# Nanobody edits against a nuclear transport factor 2 family protein

The target was a nuclear transport factor 2 family protein from Pseudomonadota.

Target sequence: MGDDIQMIVQGEKDIAAAHLSLDLDVLNRLYHPDFIIAQPDGTFENKTDVLASYGSGERHWTLAEVDQLTVKVSGDSGVAFGRWRAIGINKELHFNYAAKFCSVWVKTNHGWQNFAYQSCEIPFE

Starting nanobody, numbered sequentially: EVQLVESGGGLVQAGGSLRLSCAASGSIFGIKEIGWYRQAPGKQRVVVASILNGYLKLYSNSVKGRFTISRDNAKNTVYLQMNSLKPEDTAVYYCWLQKSPDVEYWGQGTQVTVSS

In silico complex, binder last:
Amino acid sequence: MGDDIQMIVQGEKDIAAAHLSLDLDVLNRLYHPDFIIAQPDGTFENKTDVLASYGSGERHWTLAEVDQLTVKVSGDSGVAFGRWRAIGINKELHFNYAAKFCSVWVKTNHGWQNFAYQSCEIPFE
Amino acid sequence: EVQLVESGGGLVQAGGSLRLSCAASGSIFGIKEIGWYRQAPGKQRVVVASILNGYLKLYSNSVKGRFTISRDNAKNTVYLQMNSLKPEDTAVYYCWLQKSPDVEYWGQGTQVTVSS
């Protein structure tokens, strides 16, 4: 239970750090094959969609952090609530972005994997 | 095929404000990126602001803090609120939409002139 919580906490931090390095291998390992994200614009994207968008090389982060993490585990299911903060560049344009999120994790034979994600935007601070 | 029609340009004194609108002929739901470029006299067309993936708002260094991009999906319209305008902001402003990596659409442009 406590070990599972810490693995999910580390998984969230590893996903965030992989944005800074654009480490698609880390993301591929941590995202479940059936991963789905509900994007703020009302669309759904799957694992393939997310990895393809990052692999384009257009977006680069200079800040990509998660904090304020609360993780709950029940059996082979876990949920993480937290704050995402990002600063970066897409092509020639600058962005900052912050959101509070809920992500779902499932324990598989390959470890804990991120299974679903949704967020809502908050002021950047 | 998407048509983009800009409006809201004009002549304004430095320090003033203008709001540009871009009406799309079709739904902008799920569009990869939509935004604004501008072209000053004798210069290349450059990107000013965009909305990426329907939610991420991005700005060039020259306009951040002064310009705000927004969208209204029900009206298929994107807006550029331009505050604290400077003579350097004088340009033709073009609405731009990227449907896919190889497919993009441009409006005809609207003139913004900022007098000192």

All structures and binding changes were predicted computationally, and none was measured.

## 1. N53Y, G54V, Y55L and W96F

In the binder's CDR2, Asn53 and Gly54 grazed target Asp41, Asn53 also grazed Arg59, and Tyr55 lay against target Pro40 and Tyr97. Trp96 in CDR3 had no lasting contact. After these edits, predicted affinity was lower.

Tyr53 reached target Gln39, Val54 met Asp41, and Phe96 brushed Lys91. Binder Lys32 gained salt bridging and hydrogen bonding, but Leu55 lost target Tyr97, and binder Phe29 and Leu58 also lost contacts. Removing the ring at 55 may have contributed.

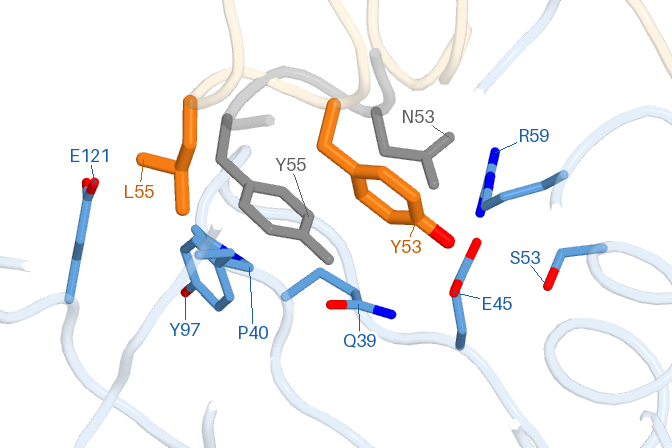
Y55L and N53Y near target Gln39, Pro40 and Tyr97, with old side chains gray, new ones orange and target residues blue. The close-ups each come from a single predicted structure, whose polar contacts are dashed; the text counts only contacts that most of the models share.

## 2. L56R and L58V

Binder Leu56 rested on target Phe95 and Tyr97, while Leu58 covered Asn90, Leu93, His94 and Phe95. The edits greatly loosened the modelled grip.

Arg56 kept the aromatic contacts but brought its positive charge near target Arg59, probably causing repulsion. Val58 retained only Leu93 and Phe95, and binder Tyr59 and Asn61 lost their hydrogen bonds to target His94. New polar contacts from binder Lys32 did not compensate.

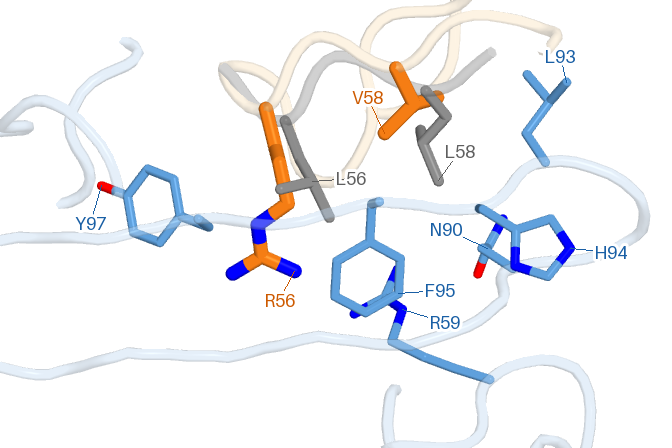
L56R and L58V beside target Arg59, Leu93, Phe95 and Tyr97.

## 3. L56Q

This edit alone replaced the binder leucine lying against target Phe95 and Tyr97. In predicted binding, it was a large step backward from the best design so far, still the starting nanobody.

Gln56 hydrogen-bonded to target Arg59 and kept Phe95, but lost Tyr97. The aromatic patch apparently suited a hydrophobic side chain better than a polar amide.

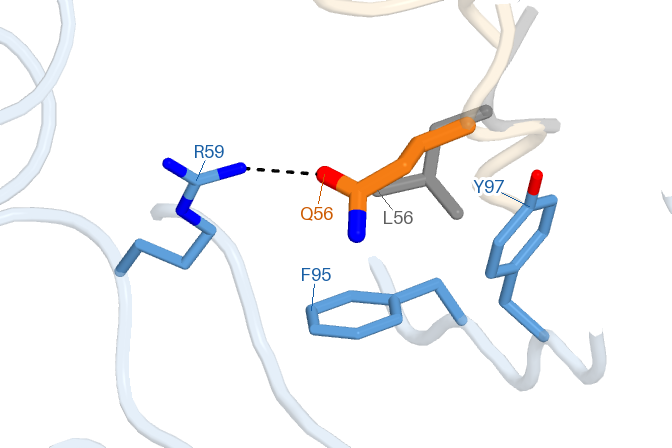
L56Q with target Arg59, Phe95 and Tyr97.

## 4. G30R, L52I, N53G and L58T

Gly30 in the binder's CDR1 grazed target Asp41 and Thr43. Binder Leu52 touched target Asn90, Asn53 brushed Asp41 and Arg59, and Leu58 covered Asn90 and Leu93 through Phe95. With these edits, the modelled complex seemed more tightly bound, and all were carried forward.

Arg30 found no steady partner, Ile52 kept Asn90, Gly53 grazed Asp41, and Thr58 retained Leu93 and Phe95. Binder Asn61 lost target His94, while Lys32 formed salt bridges with target Asp41 and Glu45 and a hydrogen bond to Thr43. These plausibly helped, but had also appeared in design 2, so they were insufficient alone. No single edit could be credited.

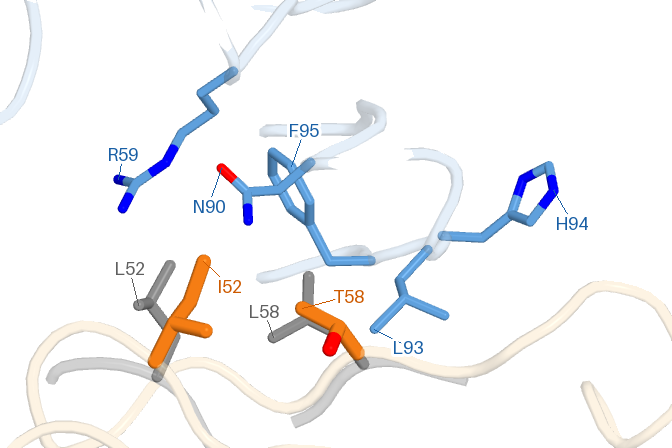
L52I and L58T near target Asn90, Leu93 and Phe95.

## 5. F29V

The ring of Phe29, in the binder's CDR1, lay over target Gly42 and Thr43. After F29V, predicted affinity was far lower than for design 4.

Val29 made no lasting contact. Glycine leaves its backbone exposed to a flat ring, and valine was probably too short to reach that surface.

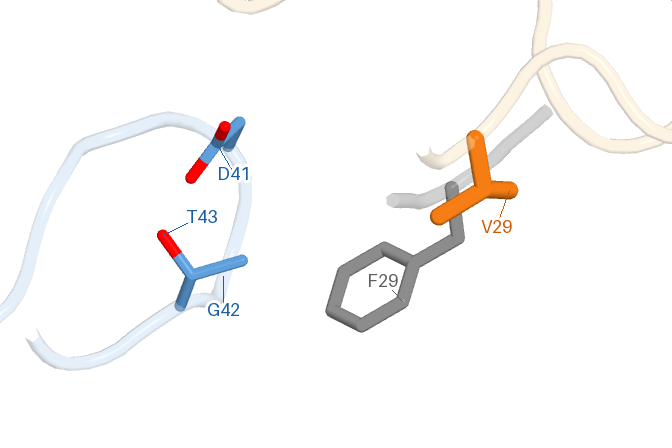
F29V beside target Asp41, Gly42 and Thr43.

## 6. I52R, L56P, T58S and Y59R

Binder Ile52 touched target Asn90, Leu56 touched Phe95 and Tyr97, and Thr58 touched Leu93 and Phe95. Binder Tyr59 shared a backbone hydrogen bond with target His94. The edits sharply weakened the predicted hold.

The complex could not be modelled reliably, leaving the new contacts unknown. Proline may have distorted CDR2 while removing the useful leucine, but any of the edits could have contributed.

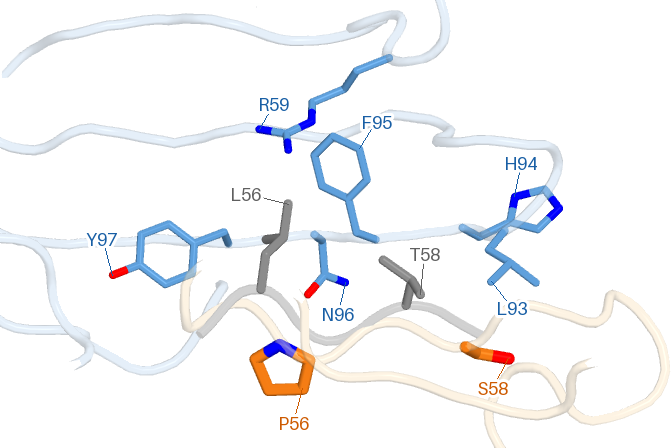
L56P and T58S, laid onto the earlier design's pose, near target Leu93, Phe95 and Tyr97.

## 7. I52N and Y59T

These edits replaced the binder isoleucine against target Asn90 and the tyrosine whose backbone paired with His94. For predicted binding, they were a major setback relative to design 4.

Asn52 hydrogen-bonded to Asn90, and Thr59 preserved the backbone bond. Binder Glu33 gained a salt bridge to target Lys91, and Leu56 reached Asn90. However, Leu56 lost target Tyr97, Phe29 lost Thr43, and Lys32 lost Glu45. Such scattered losses suggested that the binder had shifted.

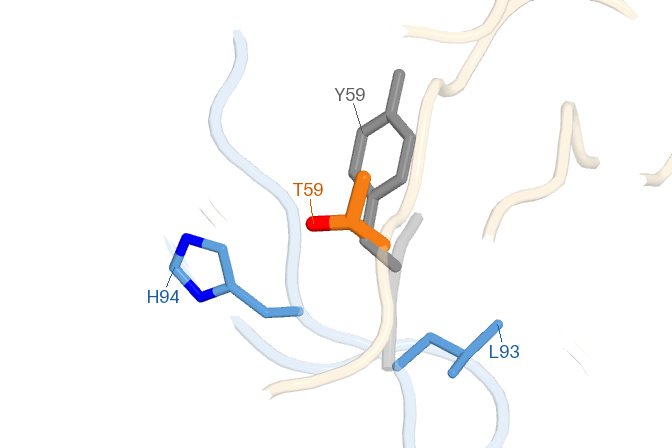
Y59T beside target Leu93 and His94.

## 8. R30G and T58L

Binder Arg30 had no stable partner, and Thr58 touched target Leu93 and Phe95. With both starting residues restored, the modelled complex seemed more tightly bound, and this became the best design so far.

Gly30 grazed target Thr43, and Leu58 regained Asn90 and His94. Binder Ile52 reached target Arg59, and Asn61 recovered its hydrogen bond to His94, although Lys64 lost contact there. Either reversal could have helped. Only L52I and N53G now differed from the start, so that pair was favorable together.

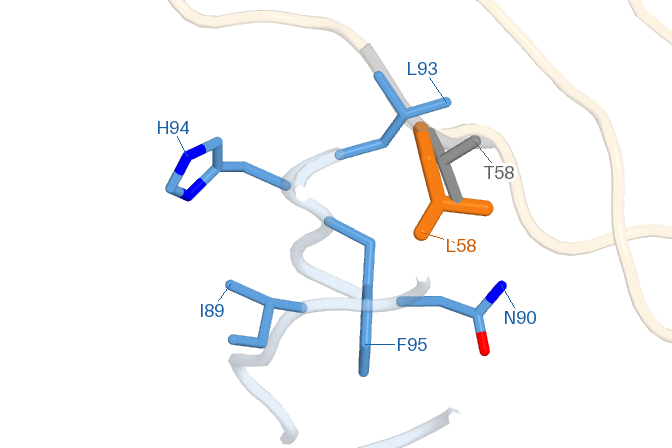
T58L among target Asn90, Leu93, His94 and Phe95.

## 9. L58G

This edit removed the binder side chain covering target Asn90, Leu93, His94 and Phe95. Afterward, predicted affinity was higher, and Gly58 was carried forward.

Gly58 only skimmed Leu93 through Phe95. Binder Ile52 exchanged target Arg59 for Leu93, while Leu56 picked up Arg59. Removing bulk may have let these neighbors settle better, though the contacts did not fully explain the gain.

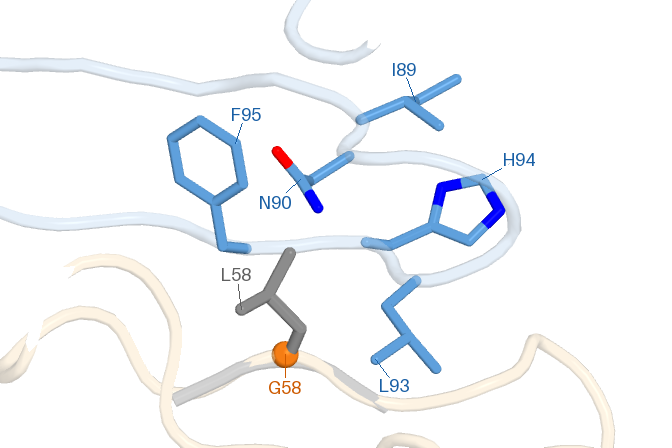
L58G among target Asn90, Leu93, His94 and Phe95.

## 10. Y55D

Binder Tyr55 spanned target Pro40 and Tyr97. Its replacement loosened the computed grip relative to design 9.

Asp55 kept Pro40 but lost Tyr97, and binder Asn61 lost target His94. Like leucine earlier, aspartate apparently lacked the reach of tyrosine. Its negative charge may also have been unwelcome near target Asp41.

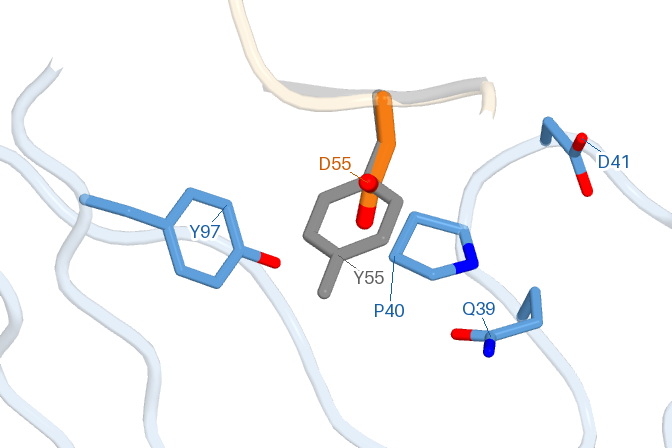
Y55D near target Pro40, Asp41 and Tyr97.

## 11. I52V, G53N, Y55H and G58V

Binder Ile52 contacted target Asn90 and Leu93, and Tyr55 contacted Pro40 and Tyr97. Gly53 lightly touched target Asp41 and Arg59, as Gly58 did Leu93 through Phe95. In predicted binding, the edits fell well behind the best design so far.

Val52 merely brushed Arg59 and Asn90, His55 lost Tyr97, Asn53 added nothing, and Val58 met Leu93 and Phe95. Binder Glu33 bridged to target Lys91, but Phe29 lost Thr43 and Asn61 lost its hydrogen bond to His94. The smaller side chains at 52 and 55 were plausible contributors.

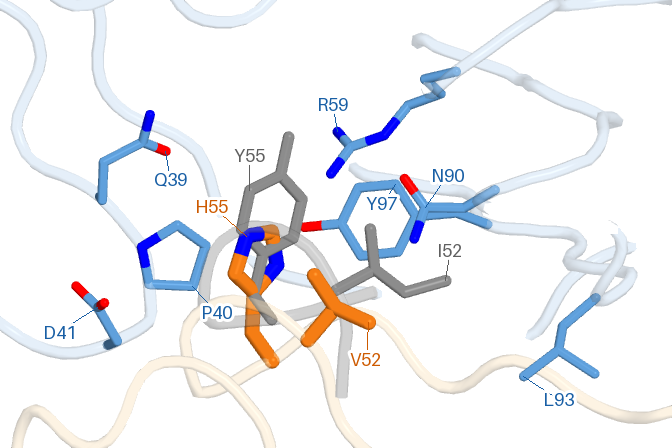
Y55H and I52V near target Pro40, Asn90, Leu93 and Tyr97.

## 12. K32H and Y59Q

Binder Lys32 engaged target Asp41, Thr43 and Glu45, and the Tyr59 backbone bonded to target His94. With these edits, the complex was predicted to be much more loosely bound.

No trustworthy binding arrangement emerged. Histidine, shorter and mostly neutral, would be a poor substitute for lysine between acidic residues, but Y59Q could also have mattered.

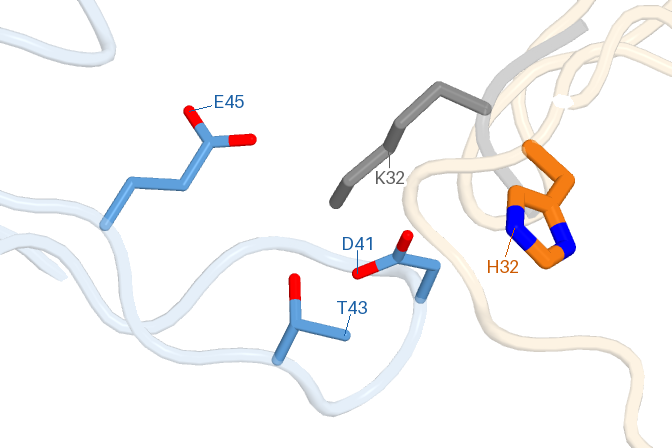
K32H, laid onto the earlier design's pose, with target Asp41, Thr43 and Glu45.

## 13. K32R and G53Q

Binder Lys32 formed salt bridges with target Asp41 and Glu45 and a hydrogen bond with Thr43, while Gly53 grazed Asp41 and Arg59. After the edits, expected affinity was far lower.

Gln53 hydrogen-bonded to target Arg59, but Arg32 held no steady contact. Positive charge alone seemed insufficient: the broad guanidinium group may have fitted poorly, or Gln53 may have displaced it.

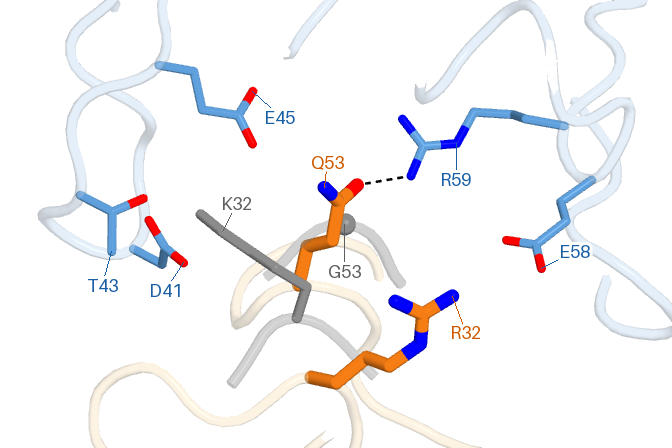
K32R and G53Q near target Asp41, Thr43, Glu45 and Arg59.

## 14. G30P and G58R

Binder Gly30 sat lightly against target Thr43, and Gly58 against Leu93 through Phe95. Replacing both greatly loosened the predicted grip.

The binder's placement was too uncertain to assign contacts. Proline might have constrained CDR1, or arginine might have crowded a largely hydrophobic surface.

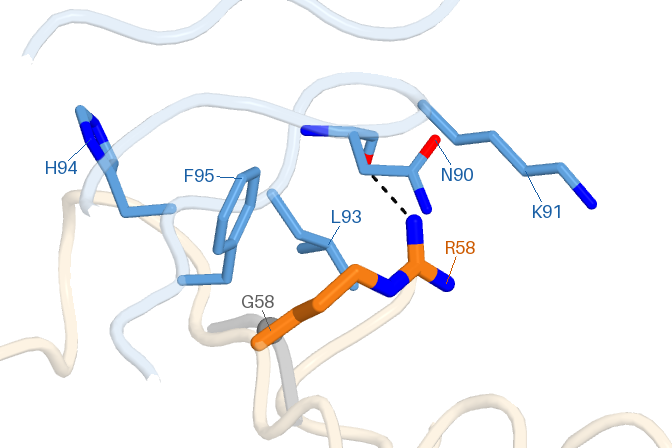
G58R near target Leu93, His94 and Phe95.

## 15. G30R and I52L

Binder Gly30 grazed target Thr43, and Ile52 rested on Asn90 and Leu93. For modelled binding, these edits were a large step backward from design 9.

Arg30 settled against Thr43, while Leu52 only brushed target Arg59 and Asn90. Binder Glu33 gained bonds to target Asn90 and Lys91, but Lys32 lost its salt bridges and hydrogen bond, a likely cost. Arg30 had coexisted with those bonds in design 4, so it could not simply be blamed.

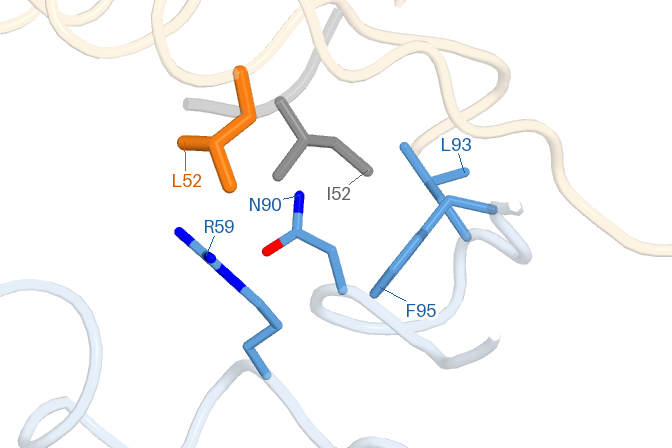
I52L near target Arg59, Asn90 and Leu93.

## 16. I28T, F29V, G30R and G58L

Binder Ile28 had no persistent contact, Phe29 covered target Gly42 and Thr43, Gly30 grazed Thr43, and Gly58 skimmed Leu93 through Phe95. With these edits, the modelled complex seemed far more loosely bound.

Thr28 and Val29 held no contacts, Arg30 brushed Thr43, and Leu58 met Asn90, Leu93 and Phe95. Binder Lys32 again lost its polar bonds. Earlier single edits had favored Phe29 over valine and Gly58 over leucine, so both changes probably contributed.

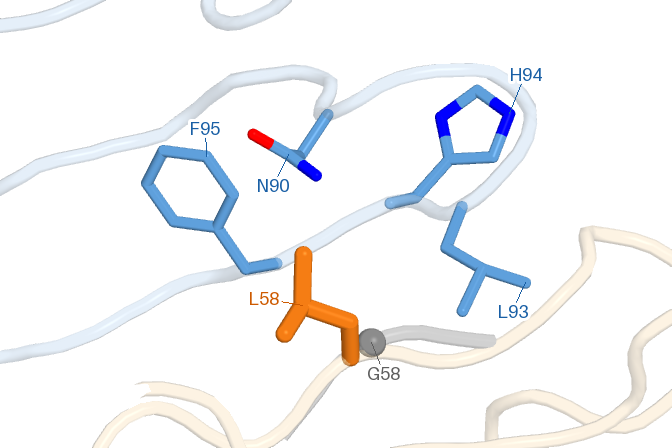
G58L with target Asn90, Leu93, His94 and Phe95.

## Final design and target preferences

Design 9 was the overall best, carrying L52I, N53G and L58G. Its interface was confidently modelled, and its predicted binding was far stronger than that of the starting nanobody.

Final sequence: EVQLVESGGGLVQAGGSLRLSCAASGSIFGIKEIGWYRQAPGKQRVVVASIIGGYLKGYSNSVKGRFTISRDNAKNTVYLQMNSLKPEDTAVYYCWLQKSPDVEYWGQGTQVTVSS

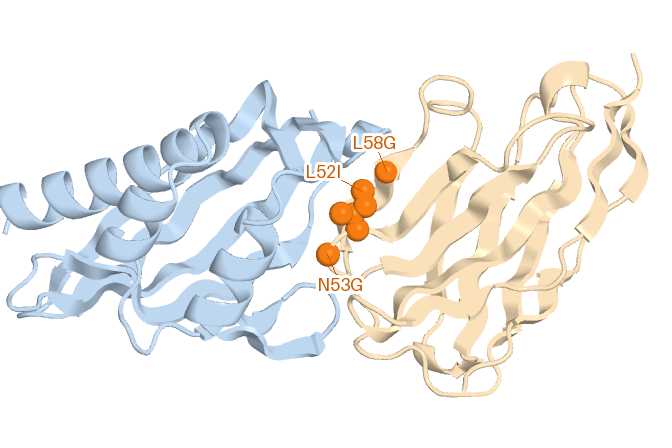
The final complex, with the target pale blue, the binder pale orange and side chains differing from the start as orange spheres.

The predictions favored an interface carried by CDR1, CDR2 and nearby framework. Single edits supported keeping binder Phe29 over target Gly42 and Thr43, Tyr55 across Pro40 and Tyr97, and hydrophobic Leu56 against Arg59, Phe95 and Tyr97. They also favored glycine over leucine at binder position 58.

Combined edits gave less direct support for binder Lys32 between target Asp41, Thr43 and Glu45, Ile52 against Asn90 and Leu93, and glycine at 30 and 53. Binder Val47 against target Glu92 and Leu93, and hydrogen bonds from Asn61 and the Tyr59 backbone to His94, completed the interface.

The predictions argued against smaller side chains at binder positions 29 and 55, polar or positive ones at 56 and, less certainly, replacing Lys32 or Tyr59. A new hydrogen bond did not make up for lost packing in these models.